# Mutating a minibinder against RuvC

The target is the crossover junction endodeoxyribonuclease RuvC from Actinomycetes.

Target sequence: MRVLGVDPGLTRCGLGIVEGLPGRQLRMVAVGVVRTPVADDPQERLLSVQTEIDQWLADWQPEAIAVERVFAKANIKGIMGTAQASAIPMLAAARLGLPLGMHTPSEVKAAVTGNGRADKAQVTHMVTRILRLPEAPRPADAADALALAICHLWRSGDLTRTGADTANRIQAAEQAARAAAPNRLAQLHAQHRTATRSAAALGARGATTTRRTTP

Starting minibinder: EEPIHRIKKFPDGSLRIESLDGSLNVEYLWVGPEAPRSRAMDFVAKLPQSLLVEDDSGRRTRLTFEEAKELLA

Predicted structure:
Amino acid sequence: MRVLGVDPGLTRCGLGIVEGLPGRQLRMVAVGVVRTPVADDPQERLLSVQTEIDQWLADWQPEAIAVERVFAKANIKGIMGTAQASAIPMLAAARLGLPLGMHTPSEVKAAVTGNGRADKAQVTHMVTRILRLPEAPRPADAADALALAICHLWRSGDLTRTGADTANRIQAAEQAARAAAPNRLAQLHAQHRTATRSAAALGARGATTTRRTTP
Amino acid sequence: EEPIHRIKKFPDGSLRIESLDGSLNVEYLWVGPEAPRSRAMDFVAKLPQSLLVEDDSGRRTRLTFEEAKELLA
């Protein structure tokens, strides 16, 4: 199953496509950020976001759309732009007959990290690990869009159990790596115990070999 | 000089393109190794004369548009 995640915004809109693979693995198909100039007319900015989303739908043909649910905040001007931009993927789902998921930030954080109050750095870290990316996505909007797609995949069907298990395994592995950290070795005068190997093993685990598909 | 556009090909075969000058409606695009490259090629075709490209070691090299097309093929 291939899902388009949309982190709506009129100035910056995150788009991320994630696909479920055999063996309960996930992969990134694409991620990007659409930008519109603040000085452009609102109707042209909306059309630019729609045009890009429609191109992504045509090029990669996701089978579902996930959108972050808009919340009222003190920044009324930002909320209006976000709400306007969020209508675009909703209309696309209706027009194409695609399933639509609306997810809160807390739902996304809980699905990806196991903690509904996780910070952005932890979400980005888990997205990078879950999708086995060679490095973290640089803009937060990109990481957020990927997290939405992961959340939808893990909550919308047969992958719900797999998602919880995967997040728990990653969290447990990182706790075990921290327990082996040089801080513990320093307490034991770890100069005799080869502290550099433990730090290298942590870095290598984050970048470990995954099954390769040919181009 | 500070590059406006960036292309990076990763060891896993994925491709990332960035546009920071605001001239394009897509500022960041990262395409997985098995996804069709047509969207990435369209993005590159809209870029100006030269591109800064990162290699697998993170070293940056300035390429002409034609050199960048050959890298993406």

Every structure and outcome here comes from computational prediction, not from an assay.

## Contacts with target Trp60 and Pro134

The first mutant puts R39H into the starting design, our initial template. According to the structural model, it leaves binding about the same. In the binder's first helix, Arg39 forms a salt bridge with target Glu52, hydrogen-bonds to Gln55 and rests against Trp60. The shorter histidine keeps only Trp60 of these, but finds a hydrogen bond to target Asp59, which may compensate. Binder Ala35 and Pro36 also lose their packing. The template keeps Arg39.

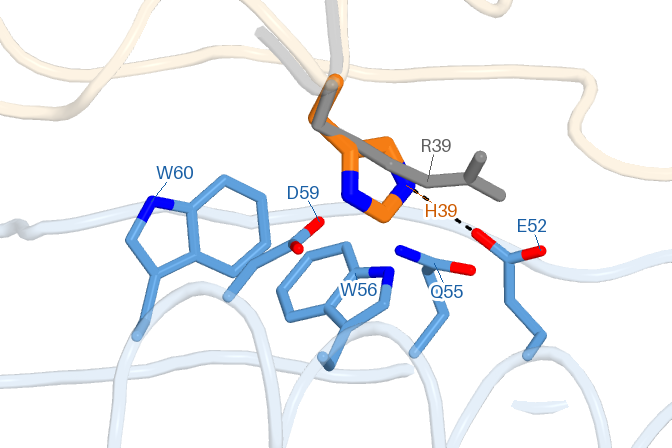
R39H beside target Glu52, Gln55, Asp59 and Trp60, with the old side chain in gray, the new one in orange and target residues in blue. These views use one predicted model apiece and draw its polar contacts as dashes; only those that persist from model to model count as bonds in the text.

Taken alone, the V31Y mutant is predicted to bind about as tightly as the template. Valine and tyrosine both lie against target Trp60 from the binder's third strand, but with tyrosine present, binder Arg39 loses its own contact with that ring. The extra bulk seems to bring no net gain, and valine stays.

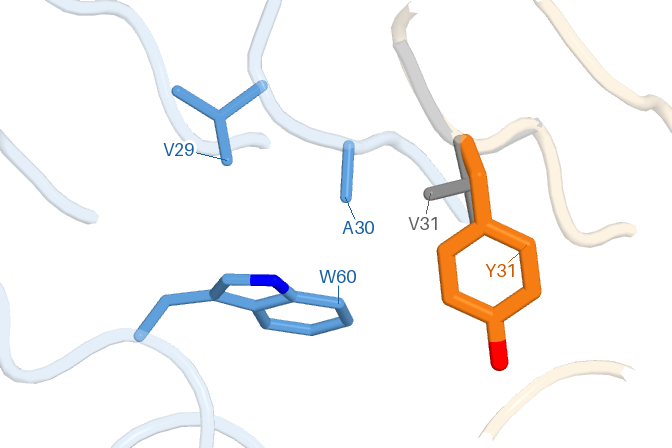
V31Y with target Val29, Ala30 and Trp60.

The computed outcome of F10N is a complex of much the same stability. Phe10, on the binder's first strand, touches target Pro134 and Glu135, while the smaller, polar asparagine reaches only Pro134. This suggests that the aromatic ring contributes little. The mutation is not carried forward.

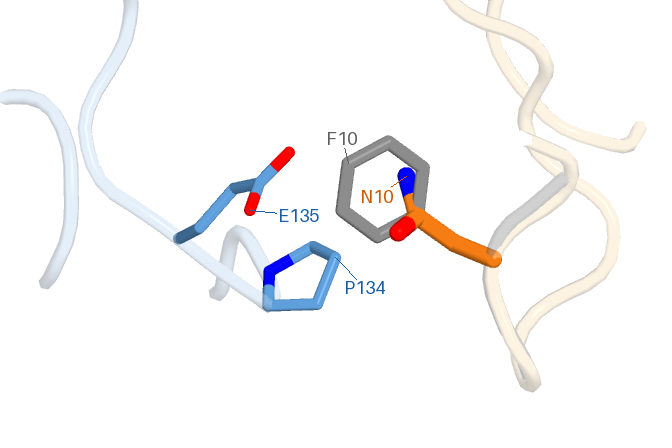
F10N next to target Pro134 and Glu135.

## Around target Arg35, and away from the contact surface

If G22P goes ahead, the template is expected to be outperformed. Gly22 sits in a binder loop with no steady target contact, and proline only grazes target Arg35. Around it, however, the backbones of binder Ser19, Asp21 and Leu24 gain hydrogen bonds to that arginine. Proline restricts backbone rotation, so it probably holds the loop in a shape that receives Arg35. This mutant becomes the template.

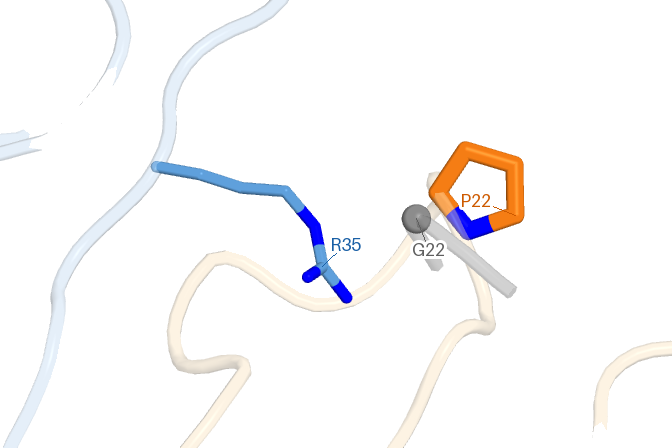
G22P near target Arg35.

According to the model, N25R increases binding. In the same binder loop, Asn25 offers only a backbone hydrogen bond to the backbone of target Arg35. Arginine preserves it, lies along target Val34 and Ser48, and forms a salt bridge with Glu52. The gain plausibly comes from a side chain long enough both to cover that surface and to deliver a positive charge to the carboxylate. The template now carries G22P and N25R.

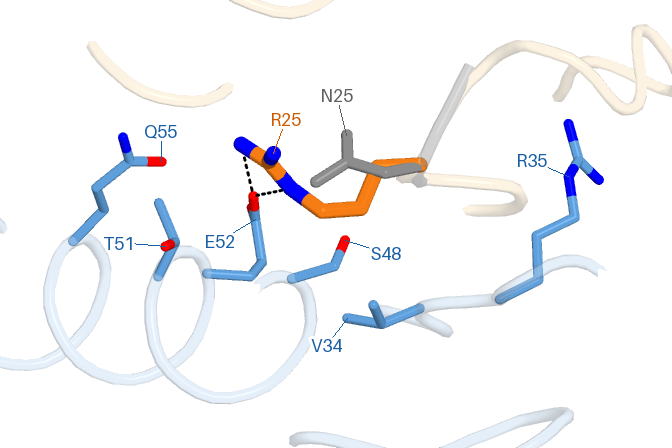
N25R, with the old binder laid onto the new pose, among target Val34, Arg35, Ser48 and Glu52.

On its own, L63D is predicted to make binding far weaker than the template's. Neither leucine nor aspartate holds a target contact from this site on the binder's fifth strand, and the small shifts elsewhere do not explain the drop. A charge replacing a hydrophobic side chain may disrupt the binder's own fold. Leu63 stays.

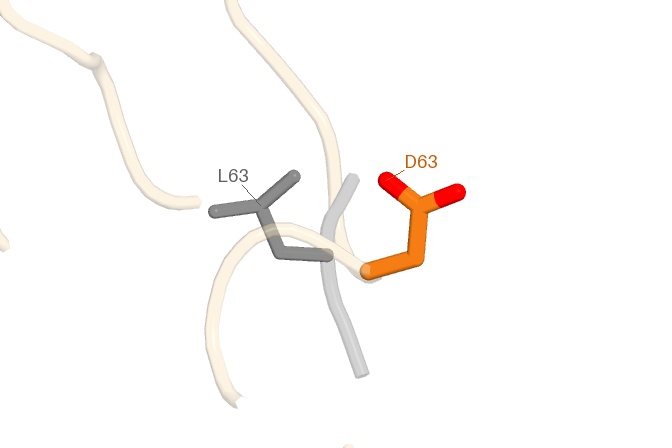
L63D, with the old binder laid onto the new pose and no target residue close enough to draw.

## The paired strand and its flanking loops

The modelled outcome of W30M is a more stable complex. On the binder's third strand, Trp30 contacts target Met28, Val31, Leu133, Pro134 and Glu135. Methionine gives up the packing against Val31 and Leu133 but keeps the rest, including the backbone hydrogen bond to target Val31.

Nearby, binder Tyr28 gains contact with target Pro137 and loses its hydrogen bond to the Arg138 backbone. A salt bridge forms between binder Glu34 and target Arg27, while one between binder Lys8 and target Glu135 disappears. A slimmer, flexible hydrophobic side chain may let the strand settle more comfortably. W30M joins the template.

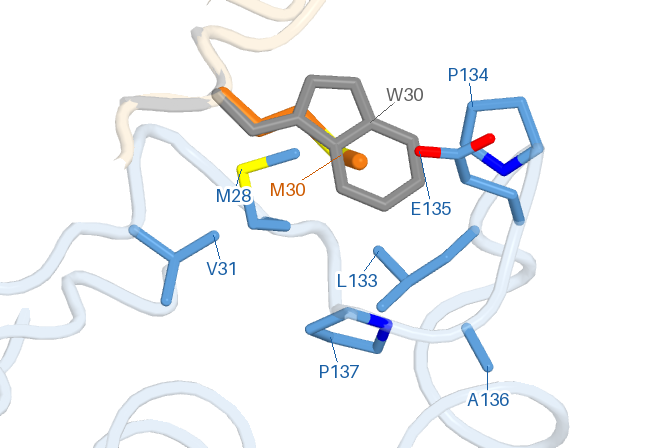
W30M among target Met28, Val31, Leu133, Pro134 and Glu135.

If L24M is made, the template is expected to remain the better binder. Either residue hydrogen-bonds to target Arg35 through the binder's loop backbone, so the contacts leave the difference unexplained. Branched leucine may brace the loop better, and it is retained.

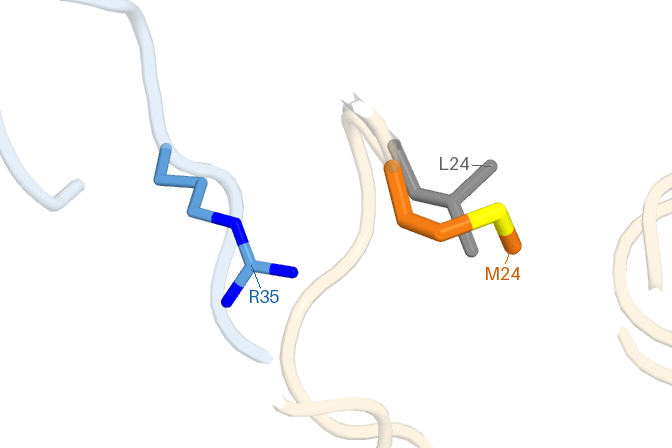
L24M beside target Arg35.

In the structural model, G32A decreases binding. Gly32, just past the binder's third strand, pairs its backbone with that of target Val29. Alanine keeps this bond and adds packing against target Met28 and Val29. Elsewhere, though, binder Val26 parts from target Glu52, binder Ala35 from target Val29, and binder Arg39 loses a salt bridge with target Asp59. Even a methyl group may be enough to nudge the chains out of alignment here. Glycine stays.

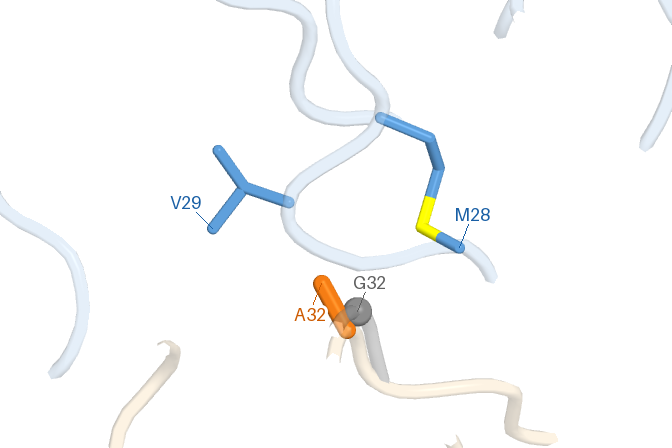
G32A against target Met28 and Val29.

Taken alone, the E27N mutant is predicted to bind less tightly than the template. From the binder's third strand, Glu27 forms salt bridges with target Arg12 and Arg35. The shorter, neutral asparagine loses both, along with packing against target Val33, although the backbone pairing survives. The hydrogen bonds from binder Ser19, Asp21 and Leu24 to Arg35 vanish too, suggesting that the glutamate positions this arginine for the loop. The template keeps Glu27.

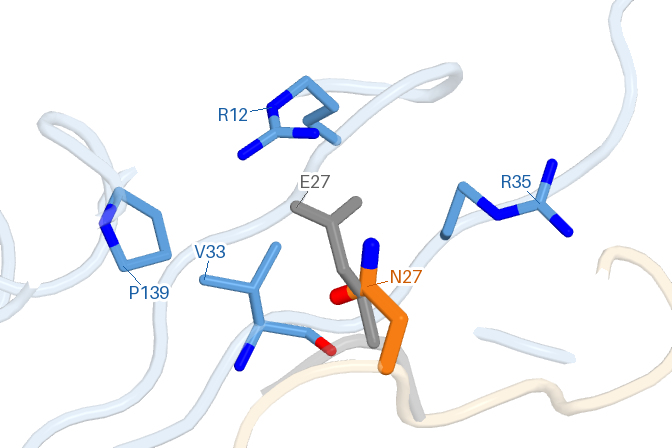
E27N with target Arg12, Val33, Arg35 and Pro139.

## The scaffold behind the binding face

For E70R, the computed outcome is an essentially unchanged complex. This site on the binder's second helix has no steady target contact with either residue, which probably explains why reversing its charge matters so little. The template stays as it is.

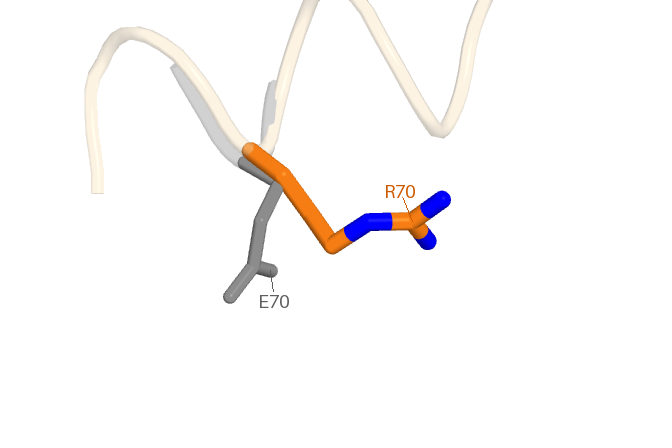
E70R, with no target residue near enough to draw.

With S19A, the template is expected to be the better binder by far. Alanine, on the binder's second strand, still makes serine's backbone hydrogen bond to target Arg35, but the wider interface shifts. Binder Val26, Met30 and Val31 lose contact with target Glu52, Pro134 and Trp60, respectively, and binder Arg16 approaches the like charge of target Arg138. New interactions, including a salt bridge from binder Asp56 to that arginine, apparently do not compensate. The serine hydroxyl may support the binder's local shape, and Ser19 is kept.

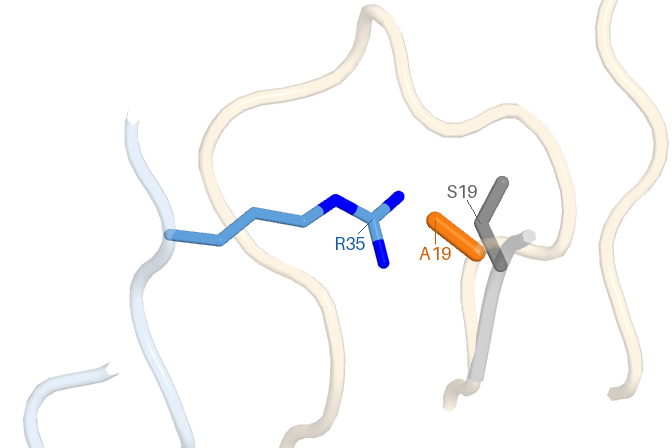
S19A near target Arg35.

According to the model, H5Y decreases binding. Neither histidine nor tyrosine steadily touches the target from this spot on the binder's first strand, so the contacts offer no explanation. His5 remains.

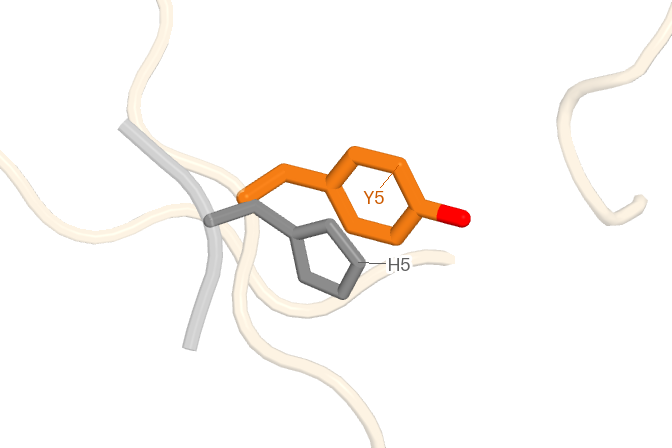
H5Y, with no target residue within drawing distance.

## Facing the target loop from Pro134 to Pro139

By itself, Y28M is predicted to loosen binding relative to the template. Binder Tyr28 spreads its ring over target Val33, Pro137, Pro139 and Ala142. Methionine preserves the backbone bond to Val33 but packs against target Val31 and Gly32 instead, and binder Ala35 and Pro36 lose their contacts farther along. The proline-lined patch seems to suit a broad, rigid ring better than a thin chain. Tyrosine stays.

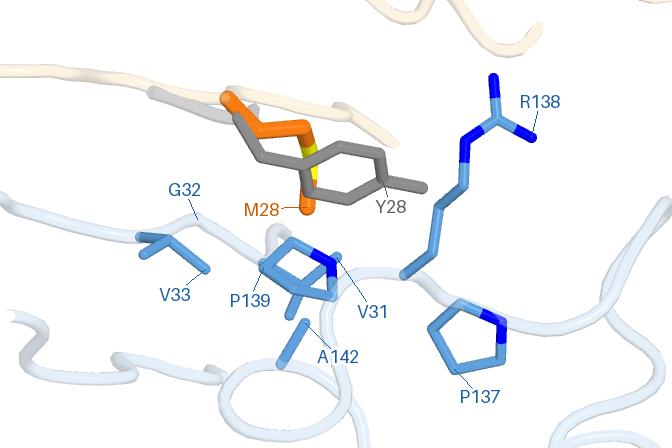
Y28M with target Val31, Gly32, Val33, Pro137, Pro139 and Ala142.

The modelled outcome of M30K is a greatly destabilized complex. Like methionine, lysine touches target Met28 and Pro134 and pairs with the backbone of target Val31. It loses the packing against target Glu135, however, and forms no salt bridge with it, while binder Tyr28 slips off target Pro137. Since both tryptophan and methionine fare better here, the likely cost is placing a charge in largely hydrophobic surroundings. Met30 is retained.

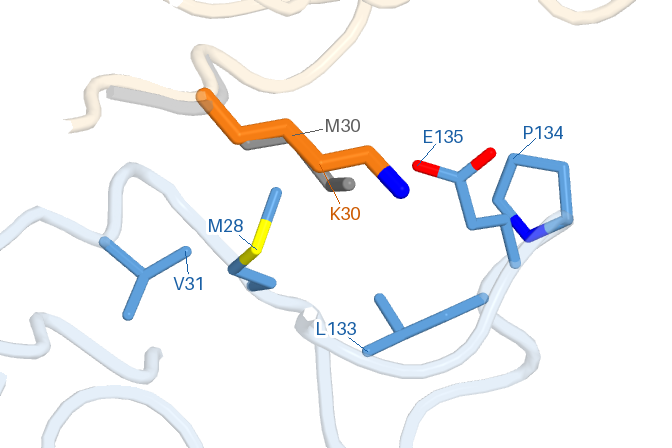
M30K among target Met28, Val31, Leu133, Pro134 and Glu135.

If R6W goes ahead, the template is expected to bind far better than the mutant. Arg6, on the binder's first strand, sits near target Arg138, so removing its charge might seem helpful. Yet tryptophan finds no steady target contact, and binder Arg39 loses its hydrogen bond to target Gln55. These changes hardly account for so large a drop, though the bulky ring may disturb the binder's sheet. Arg6 stays.

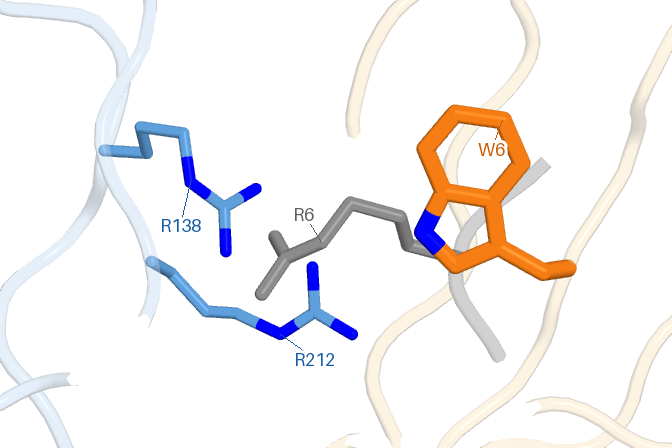
R6W with target Arg138 and Arg212.

## The interface as a whole

The best design combines G22P, N25R and W30M, and is predicted to bind far better than the starting minibinder.

Final sequence: EEPIHRIKKFPDGSLRIESLDPSLRVEYLMVGPEAPRSRAMDFVAKLPQSLLVEDDSGRRTRLTFEEAKELLA

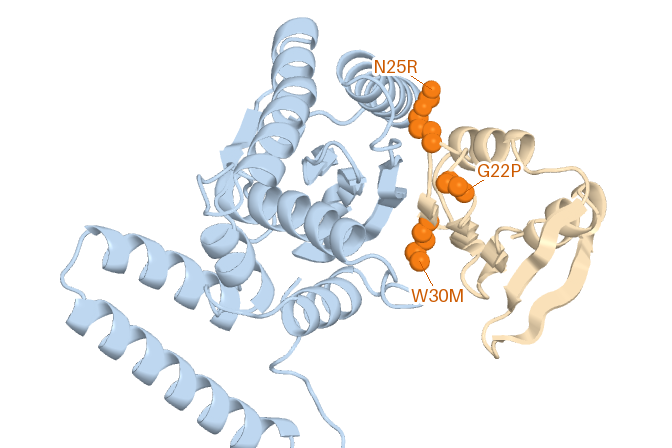
The whole final complex, with the target in pale blue, the binder in pale orange and the side chains that differ from the start as orange spheres.

The predictions favor a binder whose residues 25 to 32 pair, backbone to backbone, with the target strand from Val29 to Arg35. Along that stretch they favor a long positive side chain at 25 for target Glu52, an acid at 27 for target Arg12 and Arg35, an aromatic ring at 28 for target Pro137 and Pro139, a flexible hydrophobic residue at 30, and glycine at 32. Around target Arg35, they prefer a binder loop built with Ser19, Pro22 and Leu24.

Binder positions 10, 31, 39 and 70 each tolerate the one alternative tried. The predictions argue against lysine at 30, added bulk at 32, and removing the charge at 27 or the hydroxyl at 19. They also favor keeping binder His5, Arg6 and Leu63, where the mutations tried weaken computed binding even though none of these residues packs against the target.